# Minibinder designs against Flammeovirga phosphohistidine phosphatase

The target was phosphohistidine phosphatase from Flammeovirga.

Target sequence: MKTLILIRHAEAESVYFGVEDKNRMLTQQGYAQAMHMAKRVKTGAYLPDIVFYSDAERTKTTTQVLVETLDIPEEATFEESSFYSANVGKLLDFINQRSDEADCFAIVGHNPTLTFLAEYLTGEALNPLSPADALVISFDFTSWSMVSQATGQTLSRYTGA

Starting binder sequence: MTKEEREDLLKFLELFMEWPIKYPDDVFDDDFYPIGLKKDLPEVHEVVVDFLKKVEKSKDKKEKEEFMNKAIEKLKKILL

The predicted pose of the binder on its target:
């Protein structure tokens, strides 16, 4: 069984004068959301071995809260600049290329792409991911290369609210 | 931009434009909007902004889909 955790970053500040989008920081509520989500993941049945995150401040900070709470080491936590503007196909290709030695990994990224990816993988219409939602999808096979349309089943959804 | 990069950008923009049509009750998600698009690809930016303004004023899903299809046609001419 392979398990994918899709995580939308926590609430971030709105774009304001002179602020580059990549540099938008989490709000105070965003930090709280990330902590609540991370605690729920920690006590859940599906702990990621590896975490990949987009190269935006809001995804990085959400990931930092998660990995500190889960005691995931720095060498199992990776920034992926390709996630920032990825479409569903790009994330699917990334997933298909993961080592089969990892049974569970997380992606910390952005809407709209994460929600549409989740719908593609499960074949289901889903409520959109809210800030700091973590969606757990299982695949009843042993290779990430087999991940494709409607091959996944939603197991759990943890909210940061 | 390479041909592949332009094609990837188009696929991303299609998702971005589909969002307010498929999830009309959600607040517009400014979670990601490439601010560099305005600076680097102003013609693409204008097409997307025009689409969003039209969708905001519309109450009819079929009309919104027509706006999206027209925007995609314009984006293909610019990017492809």
């Amino acid at each position: 069984m392979k398990t994918l955790i899709l995580i939308r970053h926590a609430e971030a500040e709105s774009v304001y004068f002179g602020v580059e989008d990549k540099n938008r920081m989490l709000t105070q509520q965003g930090y709280a959301q990330a902590m609540h989500m991370a605690k729920r993941v920690k006590t859940g049945a599906y702990l990621p071995d590896i975490v990949f995150y987009s190269d935006a401040e809001r995804t990085k900070t959400t990931t930092q809260v998660l990995v500190e709470t889960l005691d995931i080491p720095e060498e199992a936590t990776f920034e992926e600049s390709s996630f920032y503007s990825a479409n569903v196909g790009k994330l699917l290709d990334f997933i298909n290329q993961r080592s089969d030695e990892a049974d569970c990994f997380a992606i910390v990224g952005h809407n709209p792409t994460l929600t549409f990816l989740a719908e593609y993988l499960t074949g289901e219409a889903l409520n959109p991911l809210s800030p700091a939602d973590a969606l757990v999808i299982s695949f009843d096979f042993t290779s990430w290369s087999m991940v494709s349309q409607a091959t996944g089943q939603t197991l759990s959804r943890y909210t940061g609210a | 931009m390479t041909k592949e990069e332009r094609e990837d950008l188009l696929k991303f923009l299609e998702l971005f434009m589909e969002w307010p049509i498929k999830y009309p009750d959600d607040v517009f998600d400014d979670d990601f909007y490439p601010i560099g698009l305005k600076k680097d690809l102003p013609e693409v930016h204008e097409v997307v902004v025009d689409f969003l303004k039209k969708v905001e004023k519309s109450k009819d899903k079929k009309e919104k889909e027509e706006f999206m299809n027209k925007a995609i046609e314009k984006l293909k001419k610019i990017l492809l």

All structures and binding outcomes here were computed predictions, and none was measured.

## Lys22Phe

Predicted binding after the Lys22Phe swap deteriorated sharply from the starting design, which remained the incumbent. In the binder's first helix, Lys22 had rested against target Phe116 and formed a salt bridge with target Glu119. The variant could not be placed reliably, but losing the charge that paired with glutamate is a likely cause.

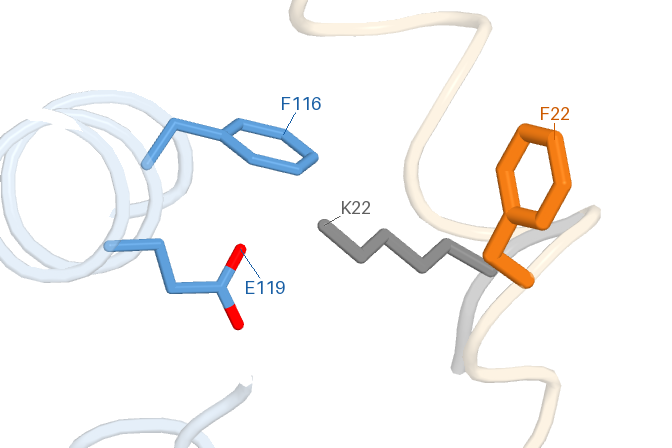
Lys22Phe overlaid on the earlier pose, with the old side chain gray, the new one orange, and target Phe116 and Glu119 blue. Each close-up shows one of several predicted models, with close polar atoms joined by dashes; the text goes by what most predictions agree on, which may be fewer bonds.

## Leu15Trp/Phe32Leu

Leu15Trp/Phe32Leu greatly impaired modelled binding and was dropped. Binder Leu15, in the first helix, had nestled against target Asn87, Val88 and Phe116, while Phe32, in the binder's loop, met target Tyr84. No dependable complex emerged. Tryptophan may have crowded its site, or leucine may have covered the tyrosine poorly.

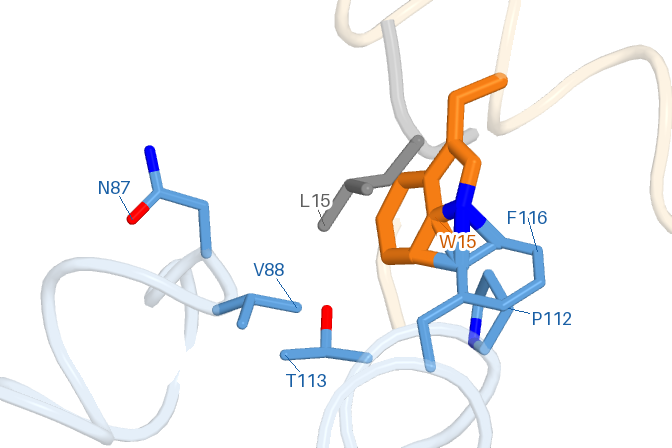
Leu15Trp among target Asn87, Val88, Pro112, Thr113 and Phe116.

## Trp19Val/Tyr23Leu

Variant Trp19Val/Tyr23Leu had far lower predicted affinity than the incumbent. The binder's helical Trp19 had covered target Asn111, Pro112, Thr115, Phe116 and Pro128. Its loop residue Tyr23 shared much of that patch and hydrogen-bonded to target Glu119 and the Leu126 backbone. The variant's placement was uncertain. Smaller aliphatic side chains presumably sacrificed coverage and hydrogen bonds, though neither swap could be blamed alone.

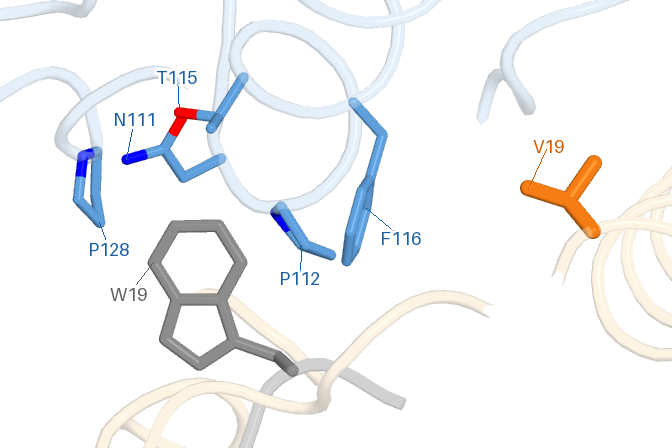
Trp19Val overlaid on the earlier pose beside target Pro112, Phe116 and Pro128.

## Glu18Asp

With Glu18Asp in place, the binder was expected to bind much more weakly. Glu18, in its first helix, had leaned on target Phe116, and the variant found no convincing fit. Aspartate keeps the charge but is shorter and less suited to helices, so reach or helix stability may have mattered.

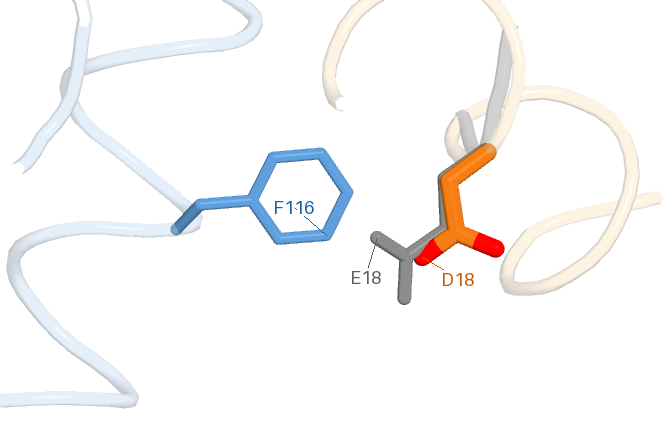
Glu18Asp overlaid on the earlier pose beside target Phe116.

## Tyr33Asp

After Tyr33Asp, predicted binding improved, and this design became the incumbent. The binder's loop residue only grazed target Asp21, both before and after the swap. Elsewhere, binder Leu15 gained contact with target Pro112, but the local contacts did not explain the improvement.

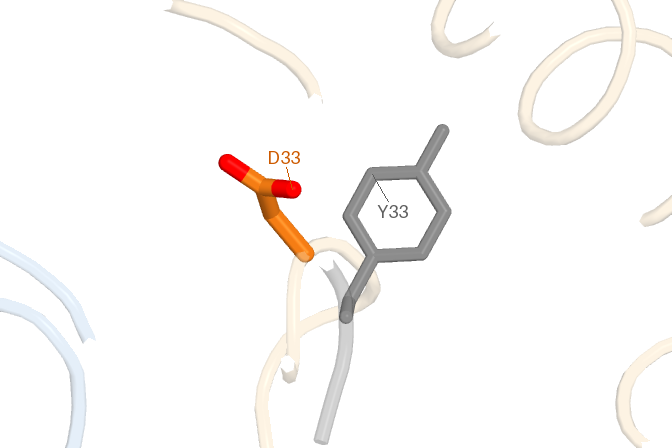
Tyr33Asp, with no target residue close enough to be drawn.

## Asp30Asn

Asp30Asn severely impaired computed binding and was not kept. Asp30, in the binder's loop, had only brushed target Arg8 and Arg24 in the incumbent. With such light contacts beforehand and no trustworthy pose afterward, the size of the loss went unexplained.

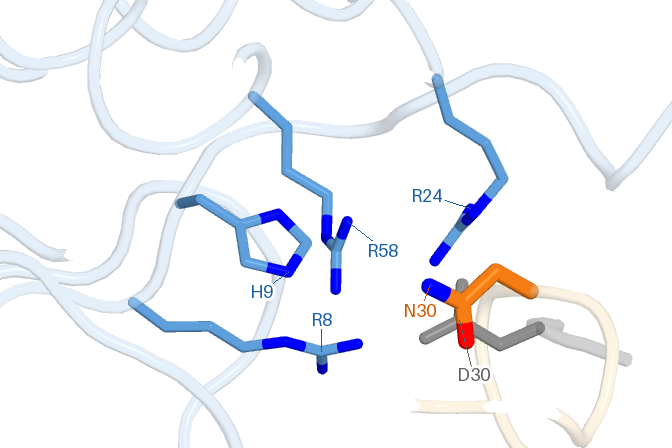
Asp30Asn overlaid on the earlier pose near target Arg8, His9, Arg24 and Arg58.

## Asp33Asn/Gly36Asn

Variant Asp33Asn/Gly36Asn had higher predicted affinity and replaced the incumbent. Binder Asn33 stayed at the fringe of target Val15 and Asp21. In the binder's second helix, Asn36 hydrogen-bonded to target Asp21 and Tyr84, which glycine had scarcely reached. Those bonds offer a plausible explanation, although the swaps were not separated.

Packing also shifted. Binder Phe12 and Phe28 took over from Phe16 at target Pro112, Phe28 also met target Asn111, and binder Ile35 left target Tyr84.

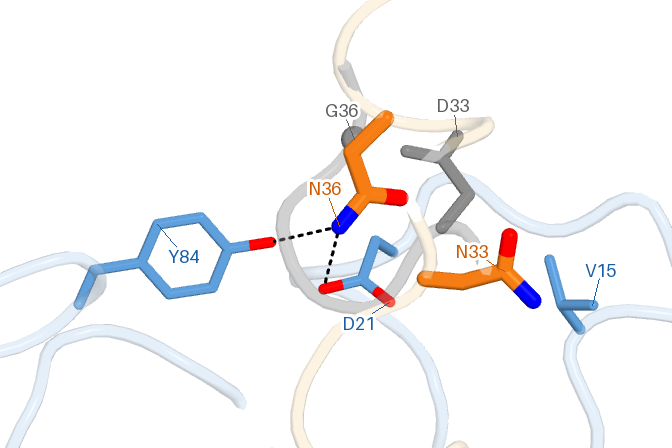
Asp33Asn/Gly36Asn beside target Val15, Asp21 and Tyr84.

## Glu18Pro/Ile35Lys

With Glu18Pro/Ile35Lys in place, the binder was predicted to bind far worse, so the incumbent stood. Binder Glu18 had lain against target Phe116, whereas Ile35, in the second helix, hardly reached target Val15. The variant had no reliable pose. Proline may have disrupted the first helix, but a cost from the lysine could not be excluded.

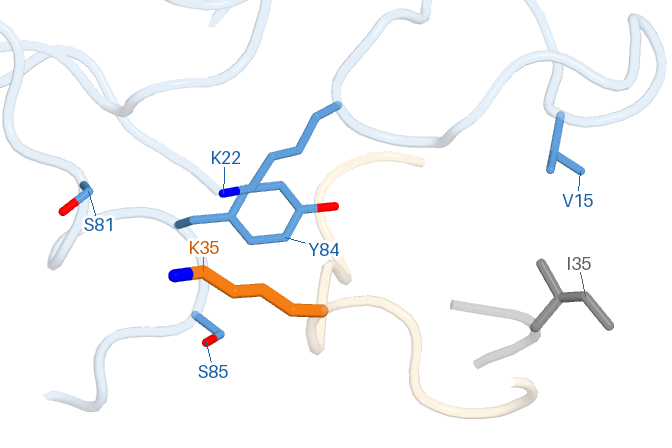
Ile35Lys overlaid on the earlier pose near target Val15, Lys22 and Tyr84.

## Asp26Asn

Modelled binding after Asp26Asn deteriorated greatly, and the design was set aside. Asp26, in the binder's loop, had sat against target Pro128. Asparagine is nearly the same size, yet no credible complex resulted, which that contact alone did not explain.

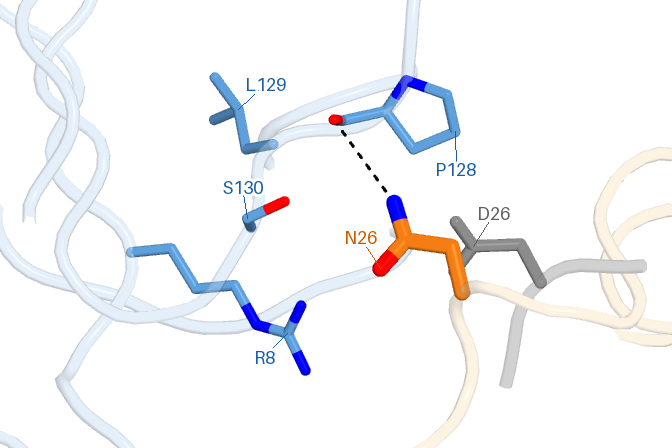
Asp26Asn near target Arg8, Pro128, Leu129 and Ser130.

## Asp26Asn/Ile35Asp

Asp26Asn/Ile35Asp improved predicted binding, and both swaps were carried forward. Binder Asn26 retained the contact with target Pro128. Asp35 made no lasting contact where isoleucine had skimmed target Val15, and binder Asp31 lost its packing against target His9.

Since Asp26Asn alone had fared badly on the same incumbent, Ile35Asp made the difference in this pairing. It restored the binder's net charge, which may have helped, but the contacts gave no direct reason.

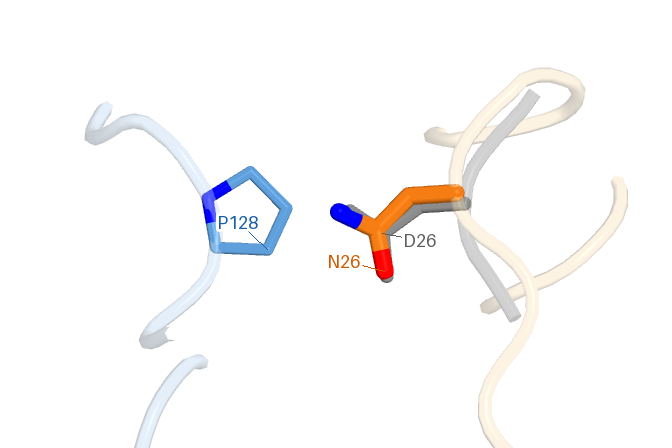
Asp26Asn beside target Pro128.

## Phe12His

Variant Phe12His had lower computed affinity than the incumbent. In the binder's first helix, Phe12 had spanned target Ser85 and Pro112, while histidine reached only Ser85. The larger, less polar phenyl ring probably suited the proline surface better.

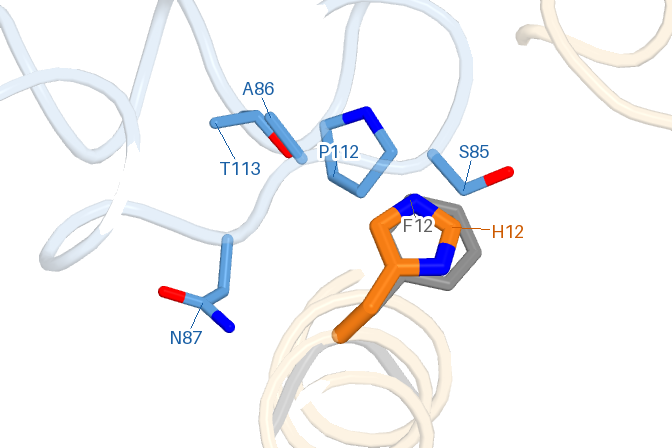
Phe12His near target Ser85, Asn87 and Pro112.

## Trp19Phe

With Trp19Phe in place, the binder was expected to bind about as well, and the incumbent kept its tryptophan. Phenylalanine still covered target Pro112, Thr115, Phe116 and Pro128, but missed Asn111. Binder Tyr23 traded packing against target Phe116 for a hydrogen bond to the target's Leu126 backbone, and binder Leu15 left target Pro112. A smaller aromatic ring apparently sufficed.

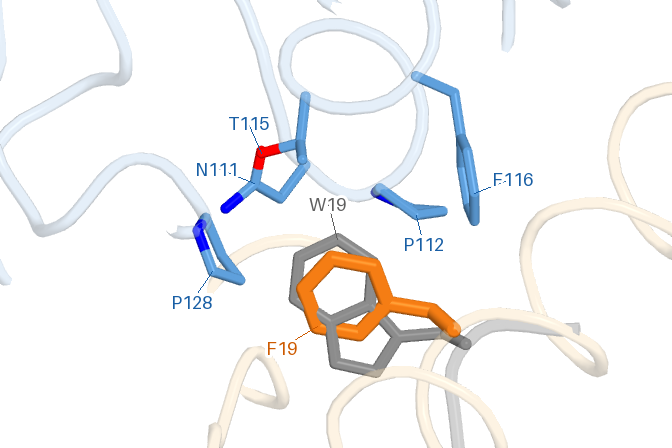
Trp19Phe among target Asn111, Pro112, Thr115, Phe116 and Pro128.

## Leu15Gly/Lys22His

After Leu15Gly/Lys22His, predicted binding deteriorated steeply, and neither swap was kept. Binder Leu15 had contacted target Asn87, Val88, Pro112, Thr113 and Phe116, whereas glycine only grazed Pro112 and Phe116. Binder His22 lost lysine's hold on target Phe116 and Glu119. In the binder's loop, Tyr23 gained a hydrogen bond to the target backbone at Leu126, while Asp30 lost one at Ala12. Reduced packing, the missing salt bridge and glycine's flexibility could all have contributed.

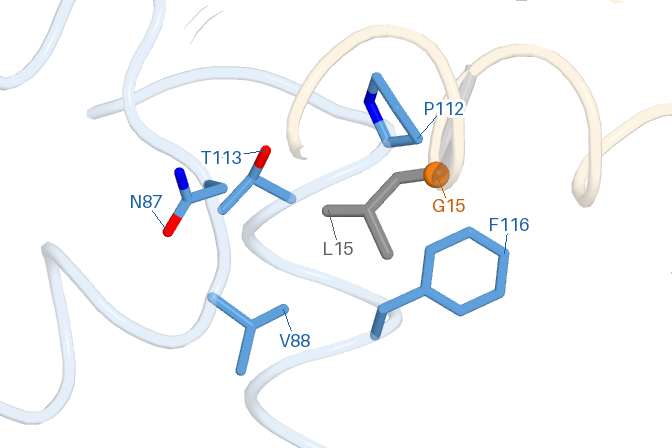
Leu15Gly among target Asn87, Val88, Pro112, Thr113 and Phe116.

## Asp30Asn alongside Asn26, Asn33, Asp35 and Asn36

On this incumbent, Asp30Asn improved modelled binding and was adopted. Binder Asp30 had formed a salt bridge with target Arg8 and hydrogen-bonded to the target's Ala12 backbone, while its own backbone bonded to target His9, Arg24 and Arg58. Asn30 instead settled against target Pro112, and binder Asp29 gained packing against target Arg8 and backbone hydrogen bonds to Arg8 and Asn111. Binder Phe28 left target Asn111 and Pro112, and binder Glu4 lost its salt bridge to target Lys90.

The same swap had fared badly earlier, so the intervening swaps probably let the loop sit differently.

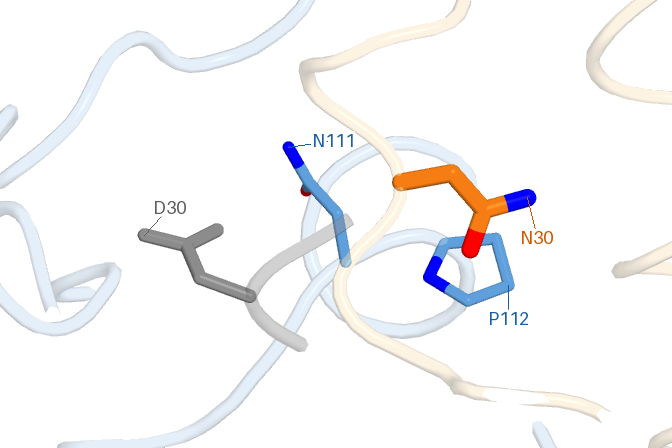
Asp30Asn beside target Asn111 and Pro112, with the old binder overlaid on the new pose.

## Phe12Gln/Asn26Trp

Variant Phe12Gln/Asn26Trp had much lower predicted affinity than the incumbent. Binder Gln12 met target Asn87 in place of Ser85 and Pro112, while Trp26 simply stayed against target Pro128. Binder Asp8 lost its backbone hydrogen bond to target Asn87 and its packing against Lys90, and binder Leu15 left target Thr113. This suggested a less well seated first helix, though either swap could have been responsible.

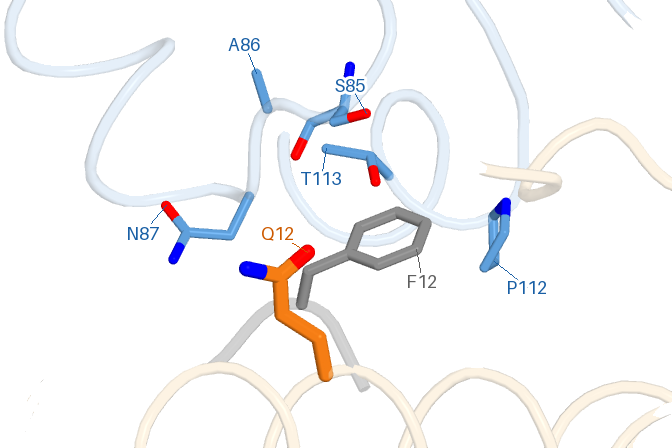
Phe12Gln near target Ser85, Asn87 and Pro112.

## Asn30Lys

With Asn30Lys in place, the binder was predicted to bind worse, and asparagine stayed. Lys30 gave up target Pro112 for a hydrogen bond from its backbone to target Arg24, and binder Asp29 lost its recently gained contacts with target Arg8 and Asn111. Binder Glu4 regained its salt bridge to target Lys90, and the binder's Asp31 backbone bonded to target Arg58. A long, positive side chain near these arginines may have disfavored the incumbent's loop arrangement.

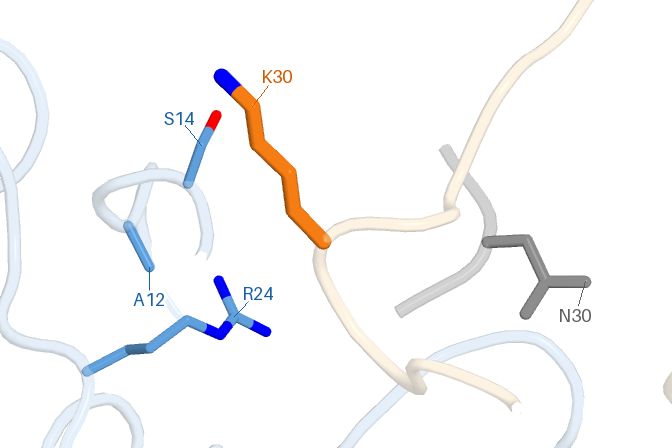
Asn30Lys near target Ala12, Ser14 and Arg24, with the old binder overlaid on the new pose.

## Asp26Asn/Asp30Asn/Tyr33Asn/Ile35Asp/Gly36Asn

The best design overall carried these five swaps. Its predicted binding was far better than the starting design's, and its interface was modelled with confidence.

Final binder sequence: MTKEEREDLLKFLELFMEWPIKYPDNVFDNDFNPDNLKKDLPEVHEVVVDFLKKVEKSKDKKEKEEFMNKAIEKLKKILL

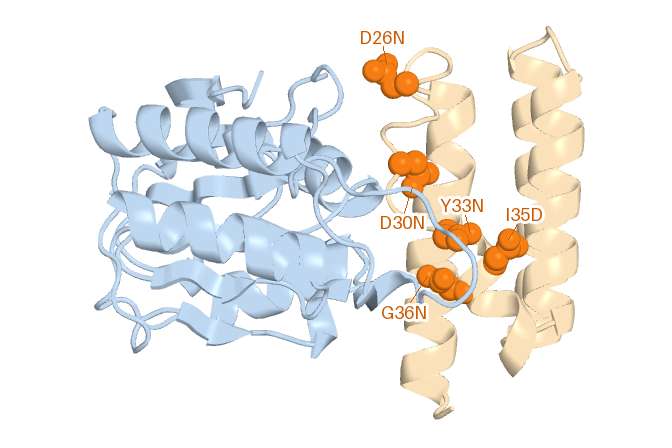
The whole final complex, with the target pale blue, the binder pale orange and side chains that differ from the start as orange spheres.

## What the predictions favored

The predictions favored nonpolar coverage around target Pro112 and Phe116, supplied by binder Phe12, Leu15 and an aromatic residue at 19, either tryptophan or phenylalanine. Binder Glu18, Lys22 and Tyr23 also met Phe116, with the lysine's charge and the tyrosine's hydrogen bond engaging target Glu119. Binder Asp8 and Lys11 extended the interface to target Asn87, with Asp8 also pairing with target Lys90.

In the binder's loop, the preferred arrangement had acidic Asp29 and Asp31 facing target Arg8 and Asn111, and Asp31 also bonding to target His9. In the second helix, Asn36 offered target Tyr84 a hydrogen bond. Binder Asn26 and Asn30 were favored only alongside other swaps and should be reassessed in any new background.

The predictions argued against shortening binder Glu18, removing the charge at 22, or placing a polar residue at 12 or lysine at 30. Drastic size changes at 15, proline at 18 and aliphatic residues at 19 and 23 also looked unfavorable, although that evidence came only from paired swaps.